# Lecture: Reshaping an Antibody Fv against a Ferredoxin Subunit

The target is the non-heme iron oxygenase ferredoxin subunit from Chloroflexota.

Target sequence (its residues carry no prefix below): MSDFRTIATTEQLPPGERIVVTVDENYIAVFNVGGTIYAIEDACTHDDGPLAEGMLIEDADNPKIECDRHGATFELKTGKPTFPAVVPIKRYPVRIEGNTIQIDVQSPY

Starting binder, an antibody Fv (H: heavy chain, L: light chain, each numbered sequentially): VH: QVQLQESGPGLVKPSETLSLTCTVSGYSITSGYDWNWIRQPFGKGLEWMGYISYKGYTYFNPSLKNRVTISRDTSKNQFSLKLSSVTAADTAVYYCARNTDLKLLAYWGQGTTVTVSS VL: DIQMTQSPSSLSASVGDRVTITCRASQDIFDSLNWYQQKPGKAPKLLIYYADNLESGVPSRFSGSGSGTDYTFTISSLQPEDIATYFCQQQLLRPPTFGGGTKLEIK

This is the structural model for those sequences.
């Protein structure tokens, strides 16, 4: 069951920027990397640290976010971690409709 | 029934560090939720200062420019605020608060007044 | 950060009057707007969440409405115990931010 919610406009999240939104019970980090929008849970799977506070590694083919606590990284496309994290991060489906950015908080993958 | 109570000095000299403690009863600060500090200058609006999560991770309002530290003592079920390099602009009522599952700031302490003066 | 502009800053009304307070966000907040009541010397009390949902135990004379950037708080028939300062707060973007408040007095 999908439930796409508008959380921002594209003007509100220009390339290279990030925001953290609250939707229902979730803190969700949202990144614009070269025009592509990624939405992930804002918690490192190793230590629950907020991933939005970490360093964005802006490789257009394989963007990653580095947790600032212990240096685990997560691929934004796949959620794949590096040590010390072993569990992939939760991601949310993203849809752009007109100039709105929407995420489906009910269908994490 | 969760209850929160702020404690600490009511008077702090300029340039010093403001330090407050929130004592929590009726719920363990390690069991869930975010544990927040909010302040209110007299006759002004509320300003969210930051929180420490039940897992111990912190987030601070960028407007406070790294002057804020939030920590906890889980053995005493307490969390604490430090605000460095205070000025008269930091004179306010300080509240601790817990959110809900929907992240609503619904459980507040009674507030404690801190005056920054020579 | 999302700035919240609240008006009026103060308001005088008689018992039984309909009272309306407005809050405008600097950007669309998609109904992620809460209202608080703060009586003198007390902590804020949550009244309304997500624009129009009444918190449990809050009298039905209180209501909220609005969308996008513009939100309204209404007391349908003012009672003496409603003397307070009222604040809006957006909850969409972290950090959460509050309006400057509306001080409500009885004539």
């Amino acid at each position: 069951m999908s439930d796409f919610r508008t959380i921002a406009t594209t003007e509100q999240l220009p390339p290279g920027e990030r925001i953290v939104v609250t939707v229902d019970e979730n803190y969700i980090a949202v990144f614009n990397v070269g025009g592509t929008i990624y939405a992930i849970e804002d918690a490192c799977t190793h230590d629950d640290g907020p991933l939005a506070e970490g360093m964005l590694i802006e490789d257009a083919d394989n963007p990653k976010i580095e947790c600032d606590r212990h240096g685990a990284t997560f691929e934004l496309k796949t959620g794949k971690p590096t040590f010390p994290a072993v569990v992939p991060i939760k991601r949310y489906p993203v849809r752009i409709e007109g100039n709105t950015i929407q995420i489906d908080v009910q269908s994490p993958y | 029934q969760v209850q929160l109570q702020e404690s600490g000095p009511g008077l702090v000299k300029p340039s010093e560090t403001l330090s407050l403690t929130c004592t929590v009863s009726g719920y363990s600060i390690t069991s869930g939720y975010d544990w927040n500090w909010i302040r209110q200058p007299f006759g002004k609006g509320l300003e969210w200062m930051g929180y420490i999560s039940y897992k111990g991770y912190t987030y601070f309002n960028p407007s406070l420019k790294n002057r804020v530290t939030i920590s906890r003592d889980t053995s005493k079920n307490q969390f604490s605020l430090k605000l460095s390099s205070v000025t008269a602009a930091d004179t306010a009522v300080y509240y601790c608060a817990r959110n809900t599952d929907l992240k609503l700031l619904a459980y507040w302490g009674q507030g404690t007044t801190v005056t920054v003066s020579s | 950060d999302i700035q919240m502009t609240q008006s009026p800053s103060s308001l005088s009304a008689s018992v039984g009057d309909r009272v309306t307070i407005t809050c405008r966000a600097s950007q669309d907040i998609f109904d992620s707007l809460n209202w608080y009541q703060q009586k003198p010397g007390k902590a804020p009390k949550l009244l309304i969440y997500y624009a129009d949902n009444l918190e449990s135990g809050v009298p039905s004379r209180f209501s909220g409405s609005g969308s996008g950037t513009d939100y309204t708080f209404t007391i349908s028939s003012l009672q003496p115990e409603d003397i307070a300062t009222y604040f809006c707060q957006q909850q969409l973007l972290r950090p959460p931010t509050f309006g400057g408040g509306t001080k409500l007095e009885i004539k």

Every structure here, and every change in binding, is computed rather than measured.

## H:Tyr59Arg + H:Leu102Lys

Tell me whether H:Tyr59Arg in CDR-H2, together with H:Leu102Lys in CDR-H3, leaves the binder binding the target better or worse than the starting design.

Prediction: Better. Both mutations enter the working design. H:Tyr59 packs against Glu53. H:Arg59 instead forms a salt bridge with Asp42, hydrogen-bonds through its side chain to the backbones of Asp42 and Asp48, and rests on Pro50. H:Leu102 lies against Asp24, and H:Lys102 makes only slight contact there. H:Lys55 loses its salt bridge with Asp48. A likely reason for the gain is that positive charge suits this acidic surface, though the pair doesn't show which mutation matters more.

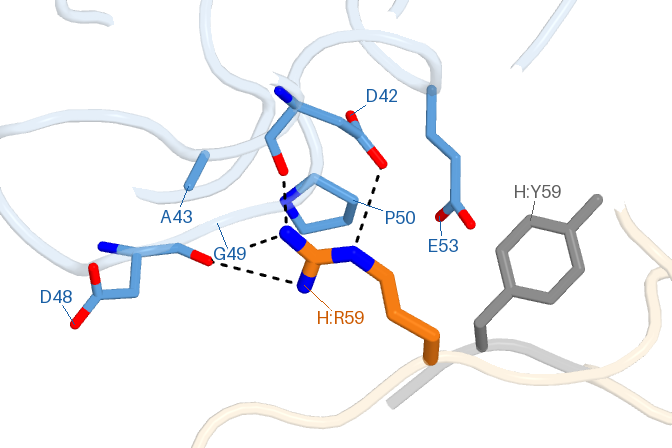
H:Tyr59Arg beside Asp42, Asp48, Pro50 and Glu53, with the old side chain gray, the new one orange and the target's residues blue. The close-ups each come from a single predicted structure, whose polar contacts are dashed; the description keeps to bonds found in a majority of the models.

## H:Tyr51Ala + L:Phe30Met

Explain how H:Tyr51Ala in CDR-H2 and L:Phe30Met in CDR-L1 change binding to the target.

Prediction: They erode binding, so the working design stays as it was. H:Tyr51 stacks its side chain against Tyr27, while H:Ala51 has no lasting contact. L:Phe30 covers Thr6, Ile7 and Ala8; L:Met30 shifts to Arg5 and Thr6. H:Arg59 also loses its polar contacts with Asp42 and Asp48, while H:Tyr57 gains contacts with Asp47, Gly49 and Pro50. Losing two aromatic side chains probably costs more than those gains return, but the two losses can't be separated.

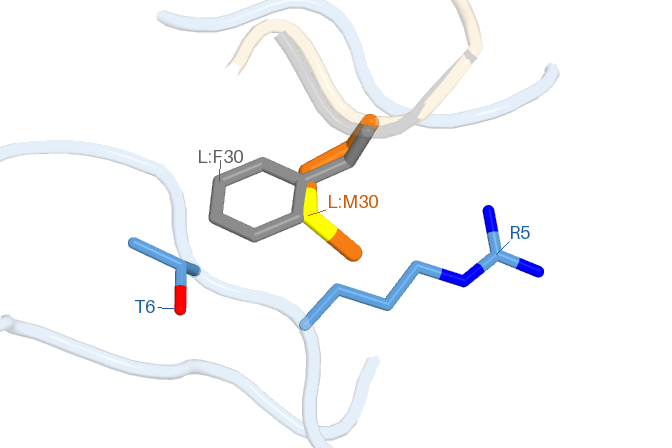
L:Phe30Met near Arg5 and Thr6, with the old binder laid onto the new pose.

## H:Asn99Phe + L:Leu92Thr

Evaluate H:Asn99Phe in CDR-H3 with L:Leu92Thr in CDR-L3: better binder, worse binder, or equivalent?

Prediction: Worse binder, by a large margin; neither mutation is kept. In the working design H:Asn99 only grazes Tyr27, whereas L:Leu92 pairs backbone to backbone with Thr22. The model can't place this mutant reliably, so there are no new contacts to read. One possible reason is that threonine is smaller and more polar than leucine, but the bulky H:Phe99 could equally be to blame.

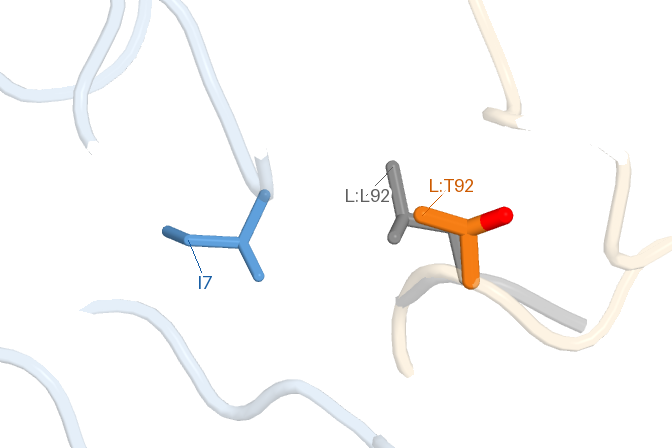
L:Leu92Thr beside Ile7.

## L:Asp28Ala + L:Arg94Lys

What's the verdict on L:Asp28Ala in CDR-L1 and L:Arg94Lys in CDR-L3?

Prediction: Unfavourable, with weaker binding. The working design is unchanged. Position L:28 grazes Gln12 both before and after. L:Arg94 does much more: it packs on Val20 and Tyr27, forms a salt bridge with Asp42, and pairs backbone to backbone with Val20. L:Lys94 keeps only the backbone pairing. Both side chains are positively charged, so the shape and reach of arginine may matter here as well as its charge.

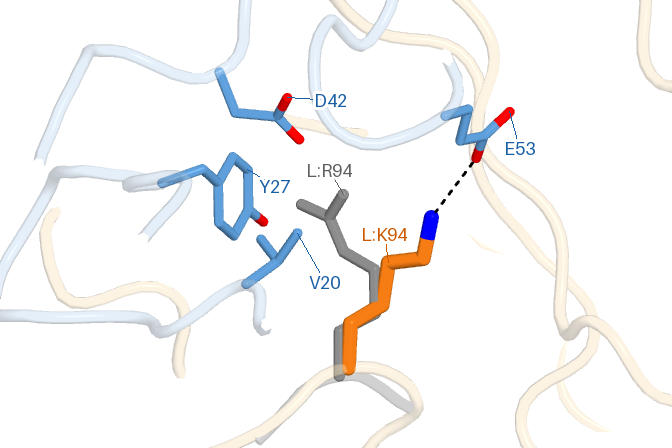
L:Arg94Lys among Val20, Tyr27, Asp42 and Glu53.

## L:Phe30Tyr + L:Leu93Phe

Tell me whether L:Phe30Tyr in CDR-L1 and L:Leu93Phe in CDR-L3 leave the binder binding the target better or worse than the working design.

Prediction: Worse, and neither mutation is carried forward. L:Tyr30 covers the same residues as L:Phe30: Thr6, Ile7 and Ala8. At the other position, L:Leu93 packs on Ile19 while L:Phe93 packs on Val21, one nonpolar neighbour exchanged for another. These contacts don't explain the predicted loss, and the pair doesn't reveal which mutation causes it.

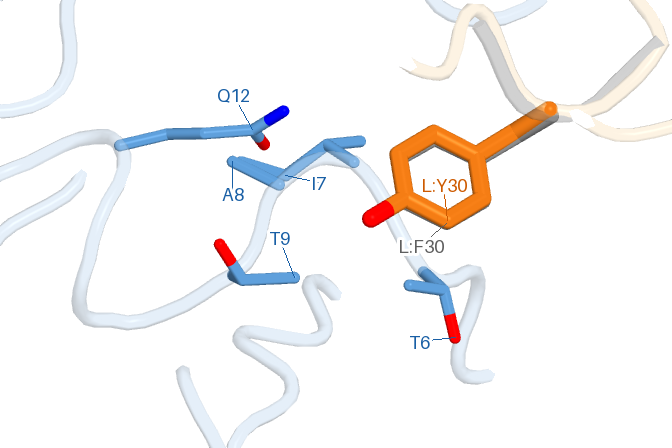
L:Phe30Tyr among Thr6, Ile7, Ala8, Thr9 and Gln12.

## H:Asp101Glu

Explain how H:Asp101Glu, a single mutation in CDR-H3, changes binding to the target.

Prediction: It boosts binding, and H:Glu101 joins the working design. H:Asp101 packs on Glu25 with its negative charge close to another negative charge. H:Glu101 still packs there, but the close approach of like charges is gone. The charge is the same and only the length differs, so the longer side chain may simply hold its charge in a less strained place.

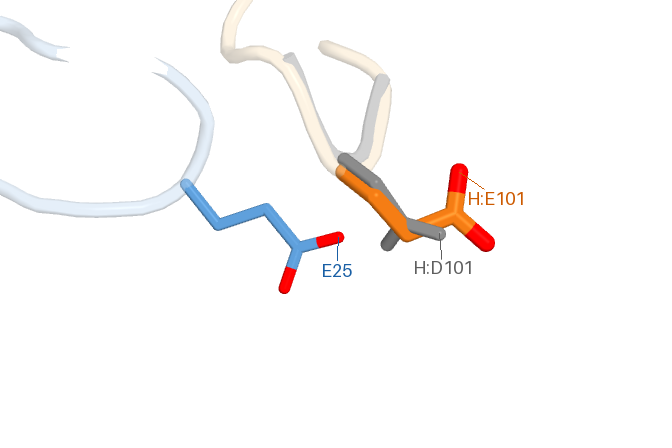
H:Asp101Glu beside Glu25.

## L:Tyr50Leu + L:Leu93Tyr

Evaluate L:Tyr50Leu in CDR-L2 with L:Leu93Tyr in CDR-L3: better binder, worse binder, or equivalent?

Prediction: Better binder. Both mutations are kept. L:Tyr50 only grazes Asp24, and L:Leu50 touches nothing steadily. L:Leu93 packs on Ile19 and Val21. L:Tyr93 keeps that packing and adds side-chain hydrogen bonds to Gln12 and to the backbone of Ile7. Elsewhere H:Lys102 gains a salt bridge with Asp24, while H:Asn99 loses a hydrogen bond to Tyr27. Tyrosine probably suits this spot because it is both aromatic and polar, a mix that neither leucine nor phenylalanine offers.

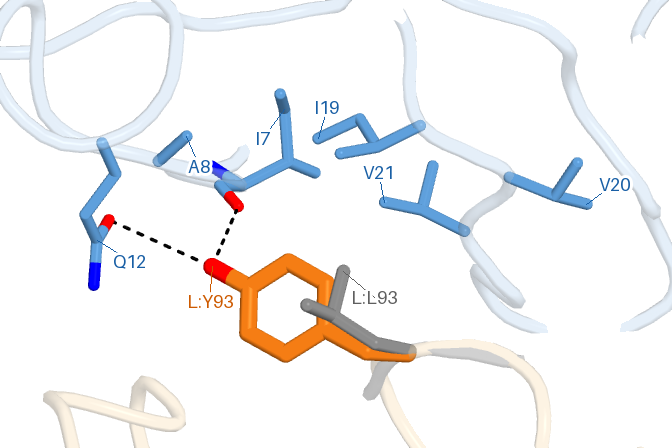
L:Leu93Tyr among Ile7, Gln12, Ile19 and Val21.

## H:Thr100Gly + L:Asp28Pro

What's the verdict on H:Thr100Gly in CDR-H3 and L:Asp28Pro in CDR-L1?

Prediction: Favourable: binding improves, and the working design takes both. L:Asp28 offers Gln12 a backbone hydrogen bond; L:Pro28 keeps it and adds packing. H:Thr100 has no steady contact, and H:Gly100 just reaches Glu25. Nearby, the backbone of H:Lys102 now hydrogen-bonds to Glu25, and L:Gln27 hydrogen-bonds to Gln12. Glycine's flexibility may help the CDR-H3 loop settle, but the gain can't be divided between the two mutations.

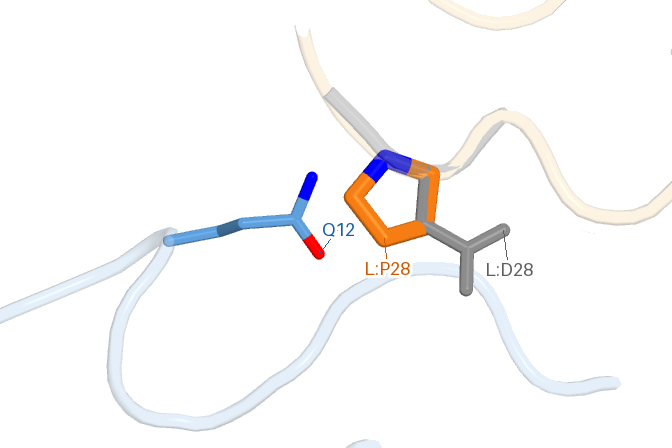
L:Asp28Pro beside Gln12.

## H:Arg59Val

Tell me whether H:Arg59Val, alone in CDR-H2, leaves the binder binding the target better or worse than the working design.

Prediction: Neither; binding looks about equal, and the working design keeps its arginine. H:Val59 still packs on Pro50 but gives up the salt bridge with Asp42 and the hydrogen bonds to the backbones of Asp42 and Asp48. It also removes a positive charge sitting close to Arg69. Meanwhile H:Lys55 packs on Asp48, and H:Tyr57 on Gly49 and Pro50. The new packing and the relief from Arg69 may roughly offset the lost polar contacts.

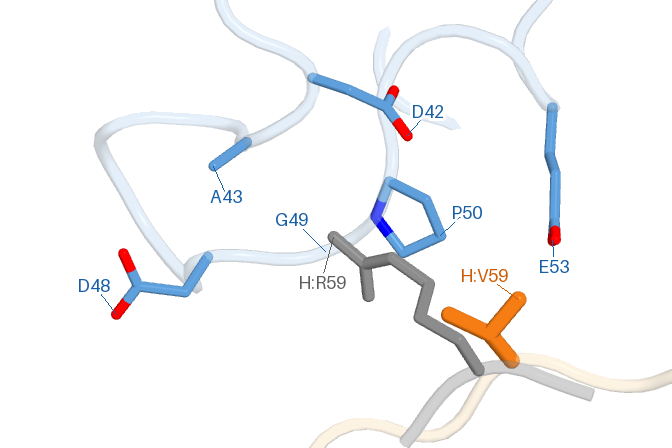
H:Arg59Val among Asp42, Asp48, Pro50 and Glu53.

## H:Lys103Tyr + L:Leu92Asp

Explain how H:Lys103Tyr in CDR-H3 and L:Leu92Asp in CDR-L3 change binding to the target.

Prediction: They erode binding severely, and both are dropped. H:Lys103 lies across Thr22, Glu25 and Tyr27. L:Leu92 packs on Ile7 and Val21 and pairs backbone to backbone with Thr22. The mutant has no trustworthy modelled placement, so its own contacts stay unknown. A charged aspartate is a poor match for the nonpolar Ile7 and Val21, which may explain part of the loss; the share due to H:Tyr103 is unclear.

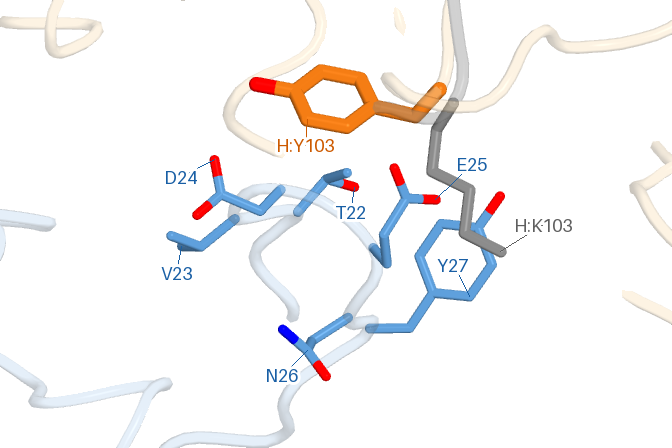
H:Lys103Tyr near Thr22, Glu25 and Tyr27, with the mutant laid onto the earlier design's pose.

## L:Leu92Gly + L:Tyr93Pro

Evaluate L:Leu92Gly with L:Tyr93Pro, neighbours in CDR-L3: better binder, worse binder, or equivalent?

Prediction: Worse binder, so the working design stands. L:Gly92 keeps the backbone pairing with Thr22 but loses the packing on Ile7 and Val21. L:Pro93 loses both side-chain hydrogen bonds, to Gln12 and to the backbone of Ile7, and only brushes Val20 and Val21. L:Phe30 gains contact with Thr9. The likely reason is the loss of two well-used side chains at once, with the backbone pairing alone unable to make up for them.

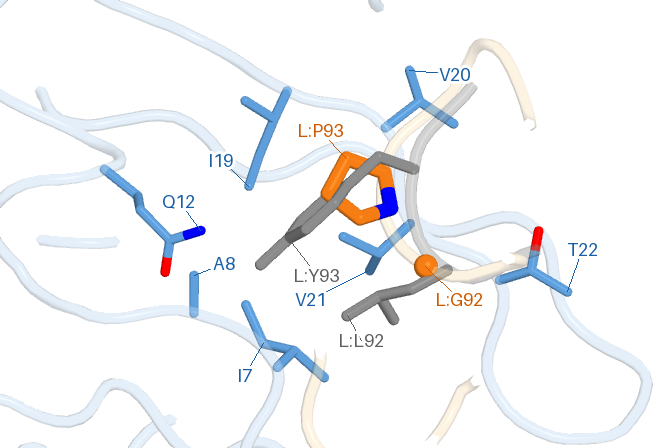
L:Tyr93Pro and L:Leu92Gly among Ile7, Gln12, Ile19, Val21 and Thr22.

## H:Gly100Thr + L:Leu92Lys

What's the verdict on H:Gly100Thr, which restores the starting residue in CDR-H3, and L:Leu92Lys in CDR-L3?

Prediction: Unfavourable, with far weaker binding; neither is kept. L:Lys92 holds on to Ile7 and the backbone pairing with Thr22, and its side chain adds a hydrogen bond to Thr22's backbone, but it loses Val21. H:Thr100 touches nothing steadily. H:Lys102 loses its salt bridge with Asp24 and its backbone hydrogen bond to Glu25, and H:Asp34 no longer packs on Tyr27. Lysine's charge is probably a poor fit beside Val21, though H:Thr100 may share the cost.

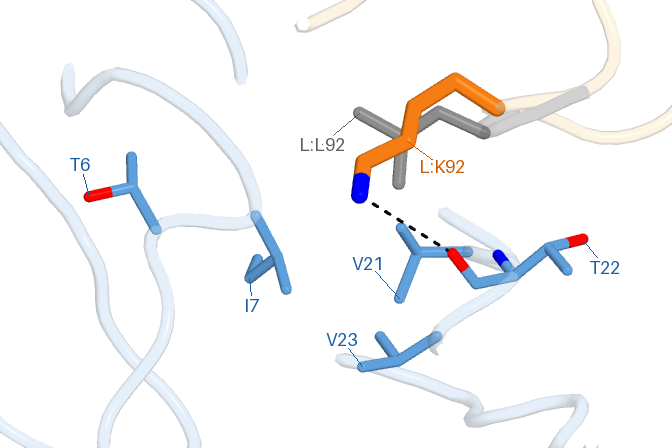
L:Leu92Lys among Ile7, Val21 and Thr22.

## H:Lys102Leu + L:Leu92Val

Tell me whether H:Lys102Leu, which restores the starting residue in CDR-H3, and L:Leu92Val in CDR-L3 leave the binder binding the target better or worse than the working design.

Prediction: Far worse. The working design keeps H:Lys102 and L:Leu92. H:Lys102 forms a salt bridge with Asp24 and a backbone hydrogen bond to Glu25, while L:Leu92 packs on Ile7 and Val21 and pairs with Thr22. No dependable pose emerges for the mutant. Leucine can't replace lysine's charge opposite Asp24, which is a plausible cause, but the smaller L:Val92 may contribute too.

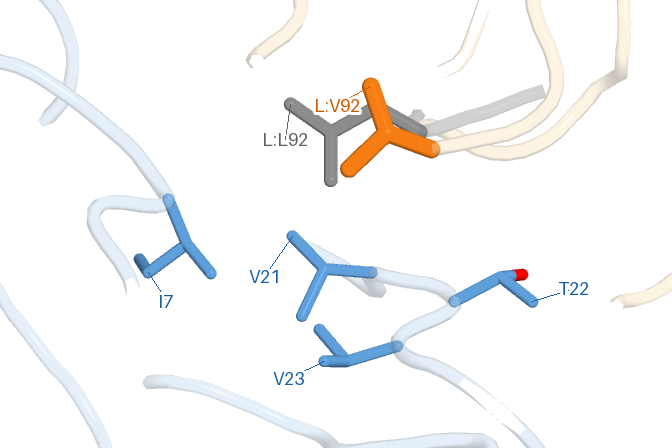
L:Leu92Val near Ile7, Val21 and Thr22, with the mutant laid onto the earlier design's pose.

## H:Tyr51Asp + H:Glu101Ser

Explain how H:Tyr51Asp in CDR-H2 and H:Glu101Ser in CDR-H3 change binding to the target.

Prediction: They erode binding, and the working design doesn't change. H:Tyr51 packs on Tyr27; H:Asp51 only skims it. H:Ser101 gains a hydrogen bond to Glu25, which H:Glu101 only grazes. H:Arg59 moves onto Tyr27 but loses its hydrogen bond to Asp48's backbone, and H:Lys65 loses a salt bridge with Glu53. The missing aromatic side chain at H:51 probably outweighs the new hydrogen bond.

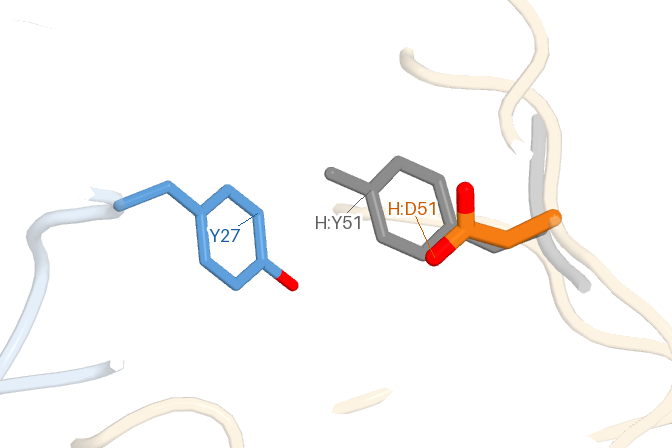
H:Tyr51Asp beside Tyr27.

## H:Tyr57Gly + H:Ala106Lys

Evaluate H:Tyr57Gly in CDR-H2 with H:Ala106Lys in CDR-H3: better binder, worse binder, or equivalent?

Prediction: Better binder. Both mutations join the working design. H:Tyr57 packs on Asp48; H:Gly57 trades that for a backbone hydrogen bond to the same residue. H:Ser53 now hydrogen-bonds to Asp48 and H:Lys55 packs on it, while L:Gln91 gains a backbone hydrogen bond to Thr22. Position H:106 has no steady contact before or after. Removing a bulky side chain may give the neighbours room at Asp48, though a contribution from H:Lys106 can't be excluded.

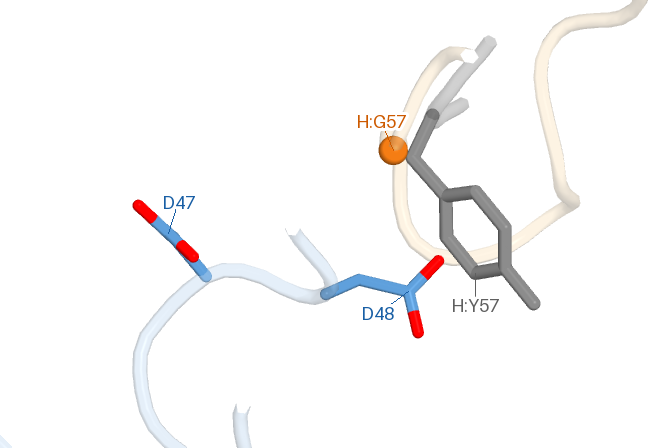
H:Tyr57Gly beside Asp47 and Asp48.

## H:Gly57Pro + L:Pro28Asn

What's the verdict on H:Gly57Pro in CDR-H2 and L:Pro28Asn in CDR-L1?

Prediction: Unfavourable, with weaker binding; both are left out. H:Pro57 packs on Asp48 but loses the backbone hydrogen bond that H:Gly57 makes. L:Pro28 grazes Gln12, whereas L:Asn28 gains a backbone hydrogen bond to it. Proline's rigid backbone is a likely handicap at H:57, but the paired mutation keeps that uncertain.

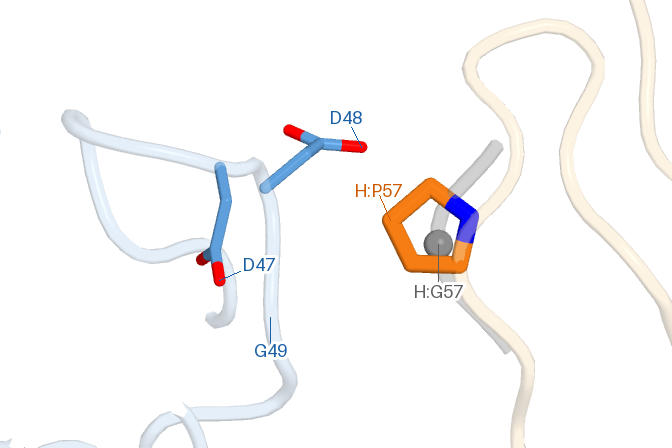
H:Gly57Pro among Asp47, Asp48 and Gly49.

## The final design

The best design is the one completed by H:Tyr57Gly + H:Ala106Lys, and its predicted binding is far better than the start's.

Final binder: VH: QVQLQESGPGLVKPSETLSLTCTVSGYSITSGYDWNWIRQPFGKGLEWMGYISYKGGTRFNPSLKNRVTISRDTSKNQFSLKLSSVTAADTAVYYCARNGEKKLLKYWGQGTTVTVSS VL: DIQMTQSPSSLSASVGDRVTITCRASQPIFDSLNWYQQKPGKAPKLLIYLADNLESGVPSRFSGSGSGTDYTFTISSLQPEDIATYFCQQQLYRPPTFGGGTKLEIK

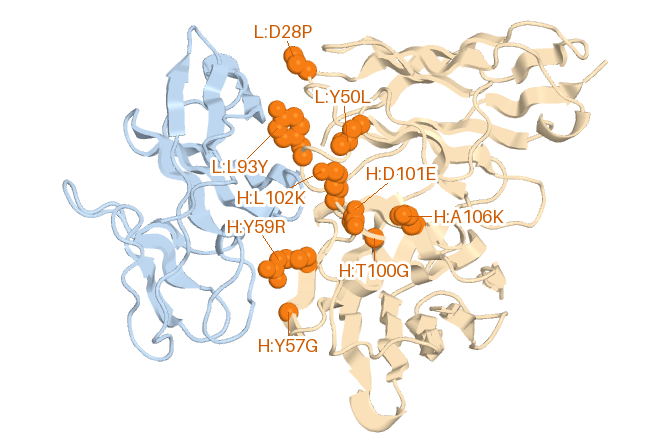
The whole final complex, target pale blue and binder pale orange, with the side chains that differ from the start as orange spheres.

## What this target wants from a binder

The predictions favor a light chain that lays nonpolar and aromatic side chains along the target's strands. L:92 wants leucine: threonine, aspartate, glycine, lysine and valine all appear in losing mutants, though always with a second mutation. L:30 favors phenylalanine over methionine or tyrosine, with the same caution. L:93 favors tyrosine, which packs and hydrogen-bonds together. L:94 favors arginine, facing Val20 and Asp42.

On the heavy chain, H:51 favors an aromatic residue against Tyr27, since alanine and aspartate both sit in losing pairs. H:102 favors lysine near Asp24 and Glu25. H:101 favors glutamate over aspartate, the clearest lesson because that mutation is tested alone. H:57 favors glycine beside Asp48, more tentatively. H:59 is tolerant: arginine and valine come out about equal.

What to avoid, then, is polar, charged or undersized side chains at L:92, loss of the aromatic residue at H:51, and proline at H:57 or L:93. Positive charge looks useful near the target's acidic loops, but H:59 shows that a new salt bridge doesn't guarantee a predicted gain.